User: The target is a transport-associated OB type 2 domain-containing protein from Hyphomicrobiales.

Target: MVAIIRPERLRISTPGAPRSTDADQRQSVIGTVADTVYAGPLRKYHVQAGTRMLTVREHVASGQQVYSPGDQVRVDWLRSDVRFVTL

Starting minibinder: NNLLKRLESDPSRQVIPFPEAEGAFQIPAKLVEKLGERRADRILNDVMMEFMDDALAVMNDPNLSEKQKSRRIKKLAKKYARKAKREIKRAAQ

Backbone model:
Amino acid sequence: MVAIIRPERLRISTPGAPRSTDADQRQSVIGTVADTVYAGPLRKYHVQAGTRMLTVREHVASGQQVYSPGDQVRVDWLRSDVRFVTL
Amino acid sequence: NNLLKRLESDPSRQVIPFPEAEGAFQIPAKLVEKLGERRADRILNDVMMEFMDDALAVMNDPNLSEKQKSRRIKKLAKKYARKAKREIKRAAQ
Repeated sequence: MVAIIRPERLRISTPGAPRSTDADQRQSVIGTVADTVYAGPLRKYHVQAGTRMLTVREHVASGQQVYSPGDQVRVDWLRSDVRFVTL
Repeated sequence: NNLLKRLESDPSRQVIPFPEAEGAFQIPAKLVEKLGERRADRILNDVMMEFMDDALAVMNDPNLSEKQKSRRIKKLAKKYARKAKREIKRAAQ
């Protein structure tokens, strides 16, 4: 059985940053940015976490923290966005 | 394996990184038939979510080696597989 989620449901932040007010409804993993890719108004991060590569998508906006390859980051999501699939 | 390949190749979905417990969450088909797929799925999903919370905490622990993480997550998978069996058996009575 595996857990799946859509890339747009993931959030990226600095590991020490304050948790949001809904943190008790969220899960997170610590990873390392492997790559940052731009496609028009979108920024995509590829984050290595354990044996898997996560994709995080966000819209480019002024004032955002931008992460570079090698940075340690937290990736978080809502439990309700997770689906379990039997293999 | 074809399902996993399709999930990994679909850009609209991605697999969240935690170790799969190979074979650990197999429930006898007779129990699933007796209980009903909806109730069995709900129980399995709830137990899997608890396992995921504990497994992620292990993965995120900076004081554990990769070998220690793997060993602990395997123990957690066995723990939660037994819990899932017990809850499904109890619900199927």

Advisor: All structures and binding effects here are computed, not measured.

User: What does A57→E do in the binder's third helix, where alanine has no steady target contact?

Advisor: Predicted binding is unchanged. Glutamate also stays clear of the target, so the starting sequence remains the working design.

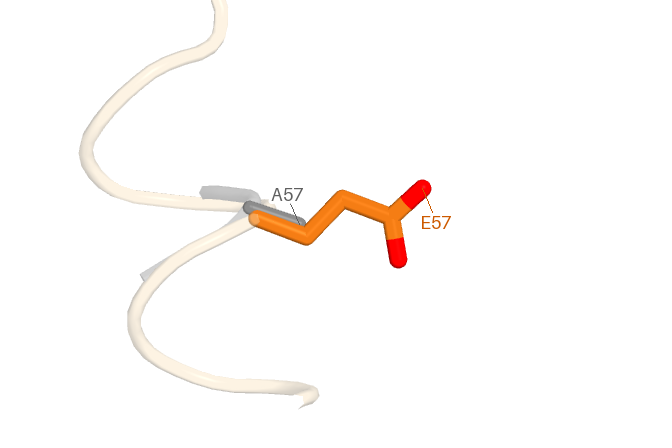
A57→E, with the old side chain gray and the new orange; target residues, blue in close-ups, are too distant to appear. Each close-up shows one of several predicted models, with close polar atoms joined by dashes; the text counts only contacts that most of the models share.

User: What about E20→Q/D53→Y/L56→F? Loop residue E20 touches target V2. In helix 3, D53 hydrogen-bonds to target Q27 and salt-bridges R79, while L56 meets target Q27, V29 and W77.

Advisor: This candidate scores far below the working design. No reliable binding arrangement emerges. Lost charge pairing and added bulk are plausible causes, but cannot be separated.

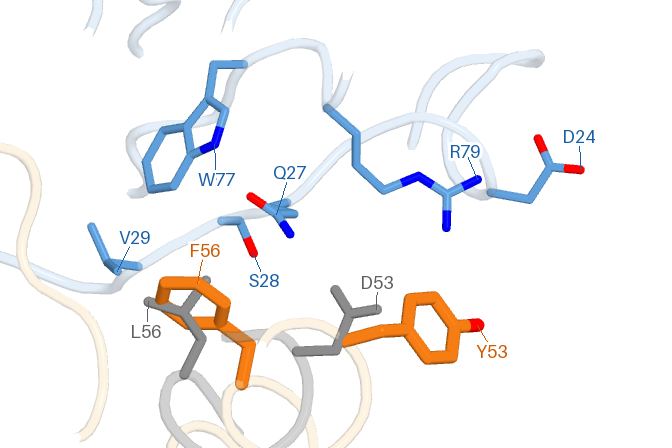
L56→F/D53→Y near target Q27, V29, W77 and R79.

User: And V15→W/P17→S/M52→N? Strand residue V15 touches target R52, loop residue P17 meets target A49, R52 and L54, and helical M52 nestles among target A3, Q27, W77, V82 and F84.

Advisor: Predicted binding is reduced. W15 meets target V2 and I4, and S17 makes a backbone hydrogen bond to target R52. Binder N52 hydrogen-bonds to target Q27 but keeps only F84 of its hydrophobic partners. A small polar group may suit that pocket poorly.

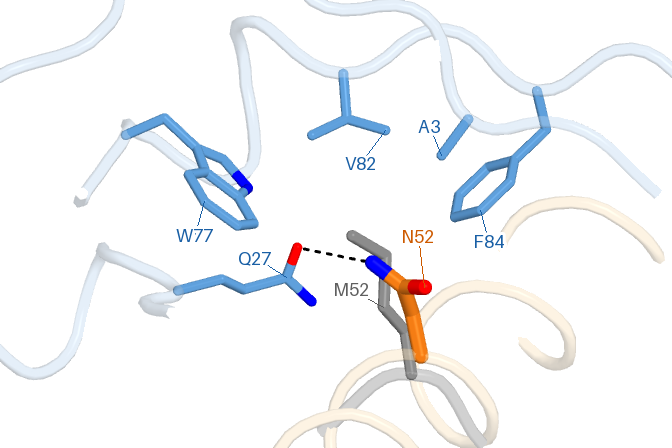
M52→N among target A3, Q27, W77, V82 and F84.

User: Does D41→E matter, at a helix 3 position off the interface?

Advisor: It is predicted to be neutral. The longer side chain keeps the charge and gains no lasting contact.

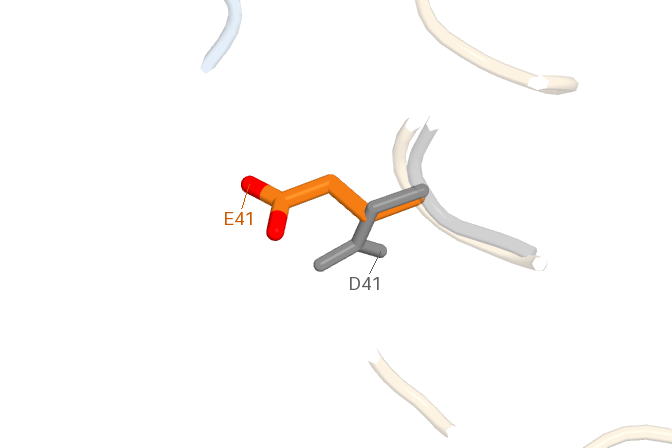
D41→E, with no target residue nearby.

User: How does E8→V/F18→E/N60→D fare? E8 in helix 1 salt-bridges target R52, and loop residue F18 touches target A3. N60 in helix 3 rests against target V29 and I30 and hydrogen-bonds to the S28 and I30 backbone.

Advisor: The modelled interface deteriorates sharply, leaving the binder's placement uncertain. Aspartate lacks asparagine's hydrogen-bond donor, which may contribute, as may losing the salt bridge or aromatic ring.

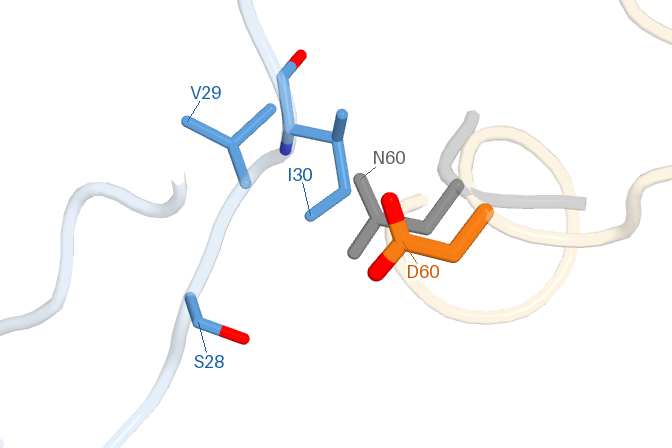
N60→D, overlaid on the earlier pose, beside target S28, V29 and I30.

User: Consider L4→Q/E8→R/L56→Y. L4 in helix 1 touches target L87, E8 pairs with target R52, and L56 meets target Q27, V29 and W77.

Advisor: The combination is predicted to be deleterious. Q4 and R8 hold no steady contacts, while Y56 retains target V29 and W77. Charge reversal and lost hydrophobic contact could both matter.

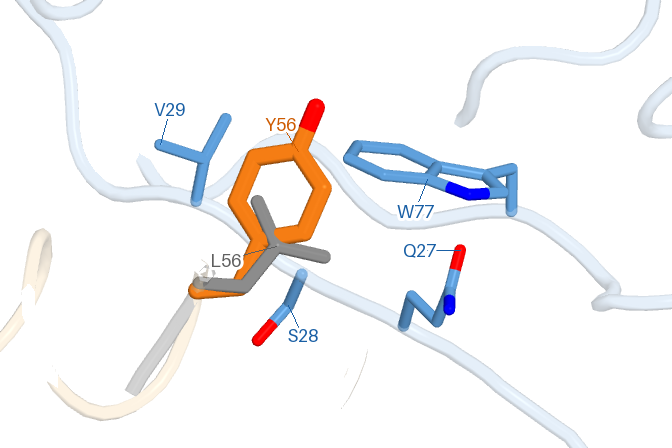
L56→Y near target Q27, S28, V29 and W77.

User: And A92→S in helix 4, away from the target?

Advisor: Predicted binding is unchanged, presumably because serine is equally remote.

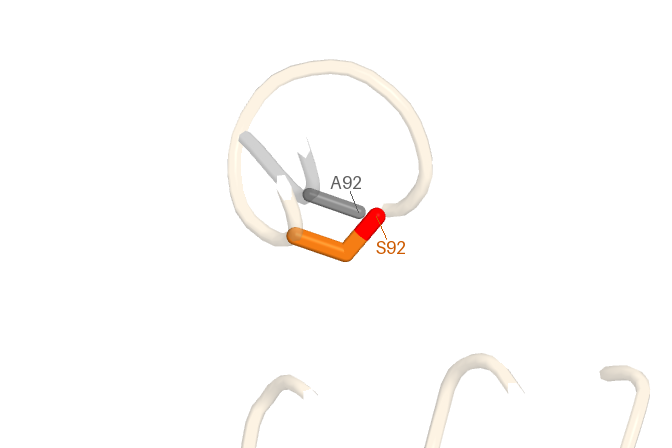
A92→S, with no target residue in range.

User: M48 in helix 3 lies against target M1 and F84. What follows from M48→I?

Advisor: It scores level with the working design. Isoleucine keeps both partners, suggesting that either hydrophobic shape fits.

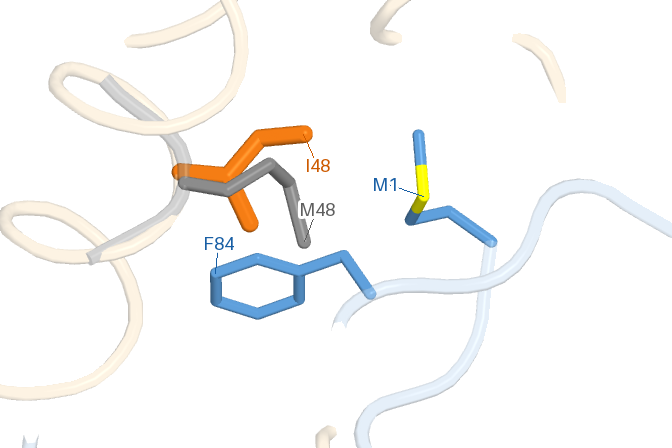
M48→I beside target M1 and F84.

User: What about L7→I, where helix 1 meets target I4 and V85?

Advisor: The change is predicted to be neutral. Isoleucine only grazes those residues, while binder V15 gains target V2, perhaps compensating.

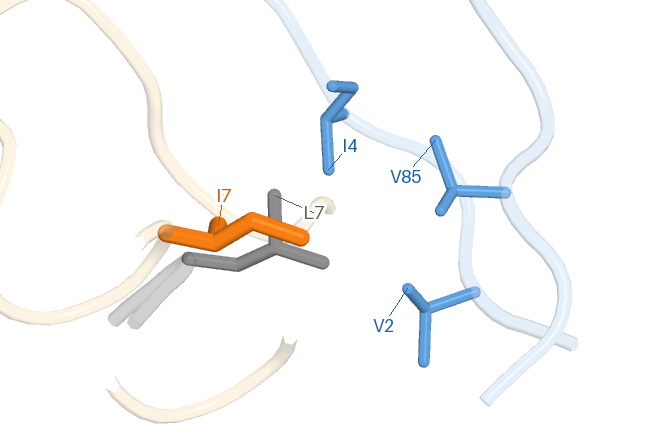
L7→I near target V2, I4 and V85.

User: Next is I16→V/E20→L/N45→D. Strand residue I16 pairs backbones with target A3 and touches A3, I5, W77 and V82. E20 meets target V2, and N45 in helix 3 meets target F84.

Advisor: Predicted binding is unchanged. V16 trades target V82 for I4, L20 adds target L87, and D45 retains target F84. The strand's backbone pairing survives, which may explain the tolerance.

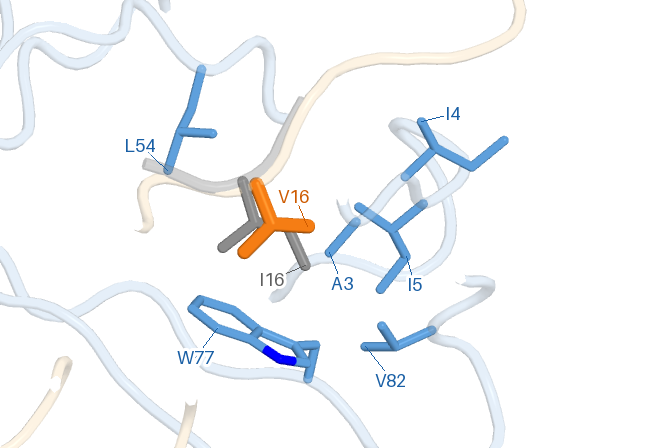
I16→V among target A3, I4, I5, W77 and V82.

User: And M49→Y/M52→L/N60→L, all in helix 3? M49 touches target R79, V82 and F84, M52 fills the pocket by target W77, and N60 bonds to the target backbone.

Advisor: Predicted binding is greatly reduced, and no dependable complex emerges. Flexible methionines may fit better than ringed or branched replacements, and leucine cannot make asparagine's side-chain hydrogen bonds, but no cause is isolated.

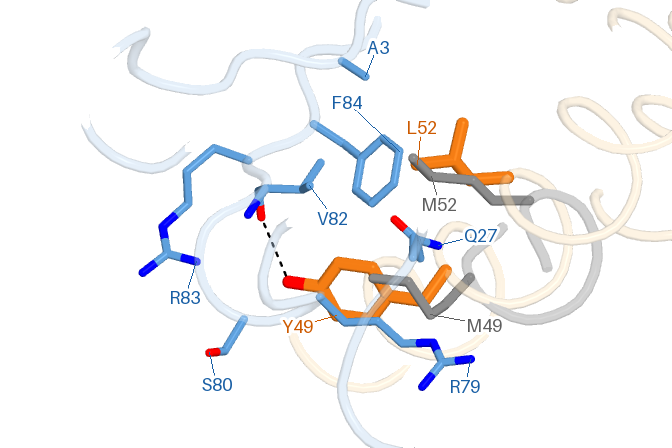
M49→Y/M52→L near target A3, Q27, R79, V82 and F84.

User: What does L7→V do at the contact with target I4 and V85?

Advisor: The modelled interface improves, and this becomes the working design. V7 keeps only target I4. Binder V15 shifts from target R52 to V2, I16 gains target L54, and P17 gains a backbone hydrogen bond to target R52, although E8's salt bridge disappears. The smaller residue may let the strand settle differently.

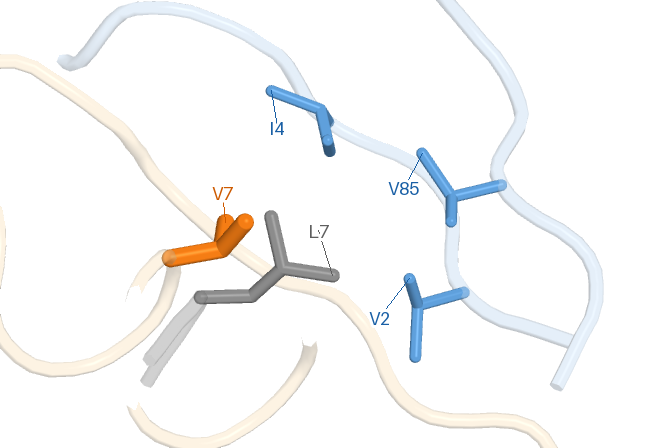
L7→V beside target V2, I4 and V85.

User: From there, what about P17→H/Q26→A/V47→I? P17 touches and bonds to target R52; loop residue Q26 and helical V47 have no steady target partners.

Advisor: This candidate scores about the same. H17 preserves the backbone bond and reaches target V2, so proline appears dispensable.

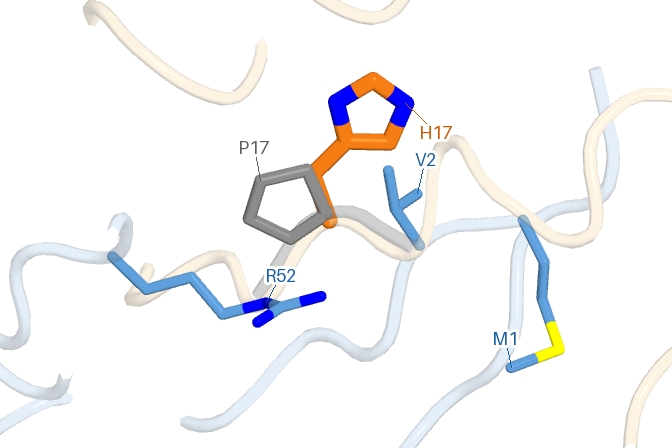
P17→H near target M1, V2 and R52.

User: And the loop changes R13→Y/P17→H/E22→G? R13 touches target I4 near the like-charged R6, P17 bonds to target R52, and E22 brushes target M1.

Advisor: Together they are predicted to be neutral. Y13 hydrogen-bonds to target R6 and contacts R6 and P7, H17 keeps the backbone bond, and G22 remains peripheral. Binder Q14 loses packing against target P7 and T55, possibly offsetting any gain.

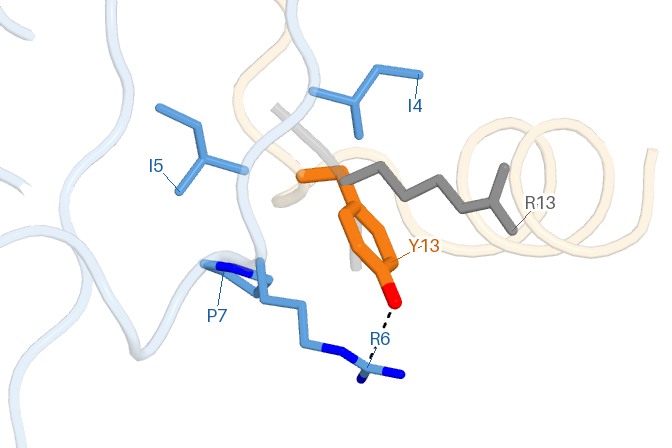
R13→Y beside target I4, I5, R6 and P7.

User: What about R13→Y alone, replacing that arginine by target I4 and R6?

Advisor: It scores below the working design. Tyrosine touches both and hydrogen-bonds to R6, but binder F18 loses its backbone bond and packing with target M1, and I16 loses target L54. These losses may outweigh relief of the charge repulsion.

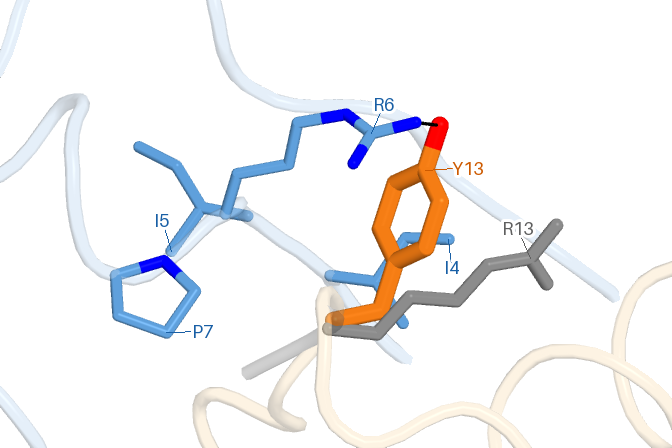
R13→Y alone, near target I4, I5, R6 and P7.

User: How about V7→L/R13→Y/G23→K? V7 and R13 touch target I4, and loop residue G23 skims target L87.

Advisor: Predicted binding is improved, making this the working design. L7 regains target V85, Y13 rests on target I4, and K23 only grazes target M1. Binder A21 and E22 gain backbone hydrogen bonds with target M1. Replacing glycine may steady this loop, though G23→K is never tested alone.

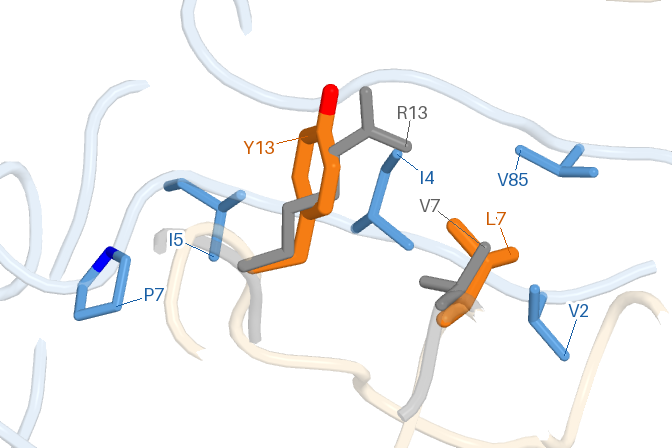
R13→Y/V7→L near target V2, I4, P7 and V85.

User: E22 now pairs backbones with target M1 and touches L87. What does E22→G do?

Advisor: The modelled interface deteriorates. G22 scarcely reaches target M1, and binder Q14 loses contacts too. Glycine can form backbone bonds, so added flexibility is the likelier cause. The earlier neutral candidate containing it had no such bond at this position to lose.

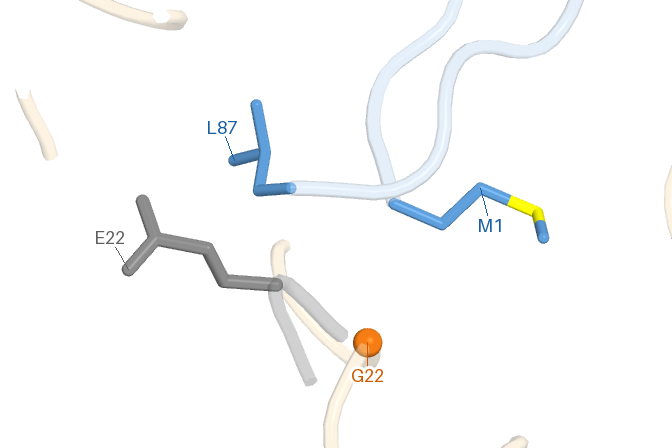
E22→G beside target M1 and L87.

User: And L3→G/Q14→Y/M52→W? L3 in helix 1 touches target V85 and L87. Strand residue Q14 contacts target I5, L10 and L54 and bonds to the I5, M53 and T55 backbone. M52 occupies the pocket by target W77.

Advisor: This is predicted to be strongly deleterious. G3 loses its contacts. Y14 keeps the backbone pairing but bonds to target L54 instead of T55, while W52 stays in the pocket and hydrogen-bonds to target Q27. Binder L7 and I16 lose target I4 and W77, respectively. Glycine may loosen the helix, and the larger rings may displace neighbors.

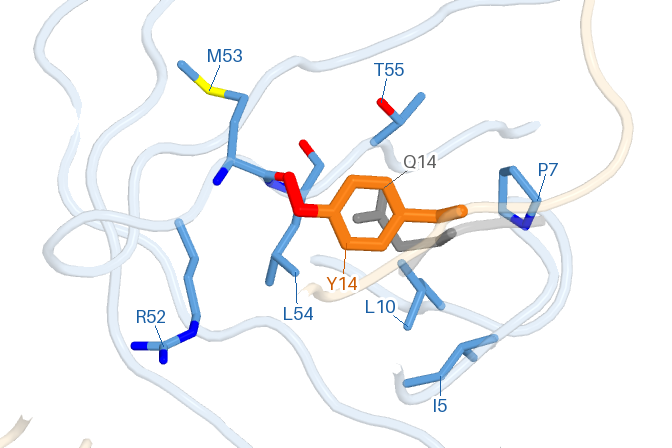
Q14→Y among target I5, L10, M53, L54 and T55.

User: Which design is best overall, and what does this target want?

Advisor: The best comes from V7→L/R13→Y/G23→K and scores far above the start in predicted binding. With L7 restored, its net changes are R13→Y/G23→K.

Final design: NNLLKRLESDPSYQVIPFPEAEKAFQIPAKLVEKLGERRADRILNDVMMEFMDDALAVMNDPNLSEKQKSRRIKKLAKKYARKAKREIKRAAQ

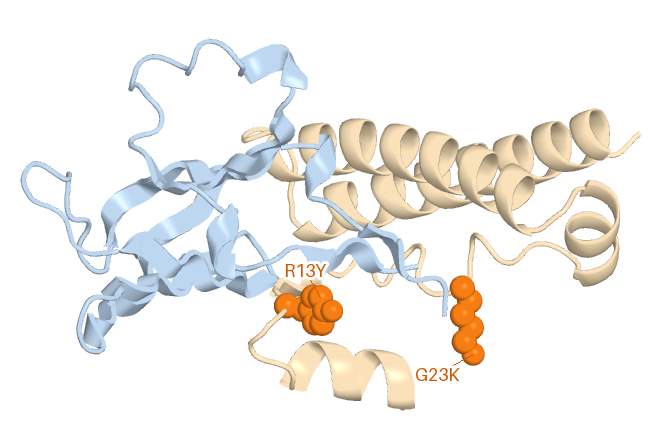
The final complex, with the target pale blue, the binder pale orange and the changed side chains as orange spheres.

The predictions favor a binder strand whose Q14 and I16 pair backbones with target I5 and A3, followed by a loop that holds target M1 through A21 and E22. They favor hydrophobic residues at binder positions 3, 4 and 7 against target I4, V85 and L87. In helix 3, they favor nonaromatic hydrophobic side chains at 48, 49, 52 and 56 over the target surface around W77, V82 and F84. Alongside these, acidic D53 pairs with target R79, and N60's amide bonds to the target backbone.

Candidates with aromatics at binder positions 49, 52, 53 or 56, or without M52 or N60, score lower, so these changes look best avoided, although all come in combinations. Glycine is also disfavored at position 22 once that loop engages. Conservative or remote changes are mostly neutral, while the preferred residues at 7 and 13 appear to depend on the accompanying changes.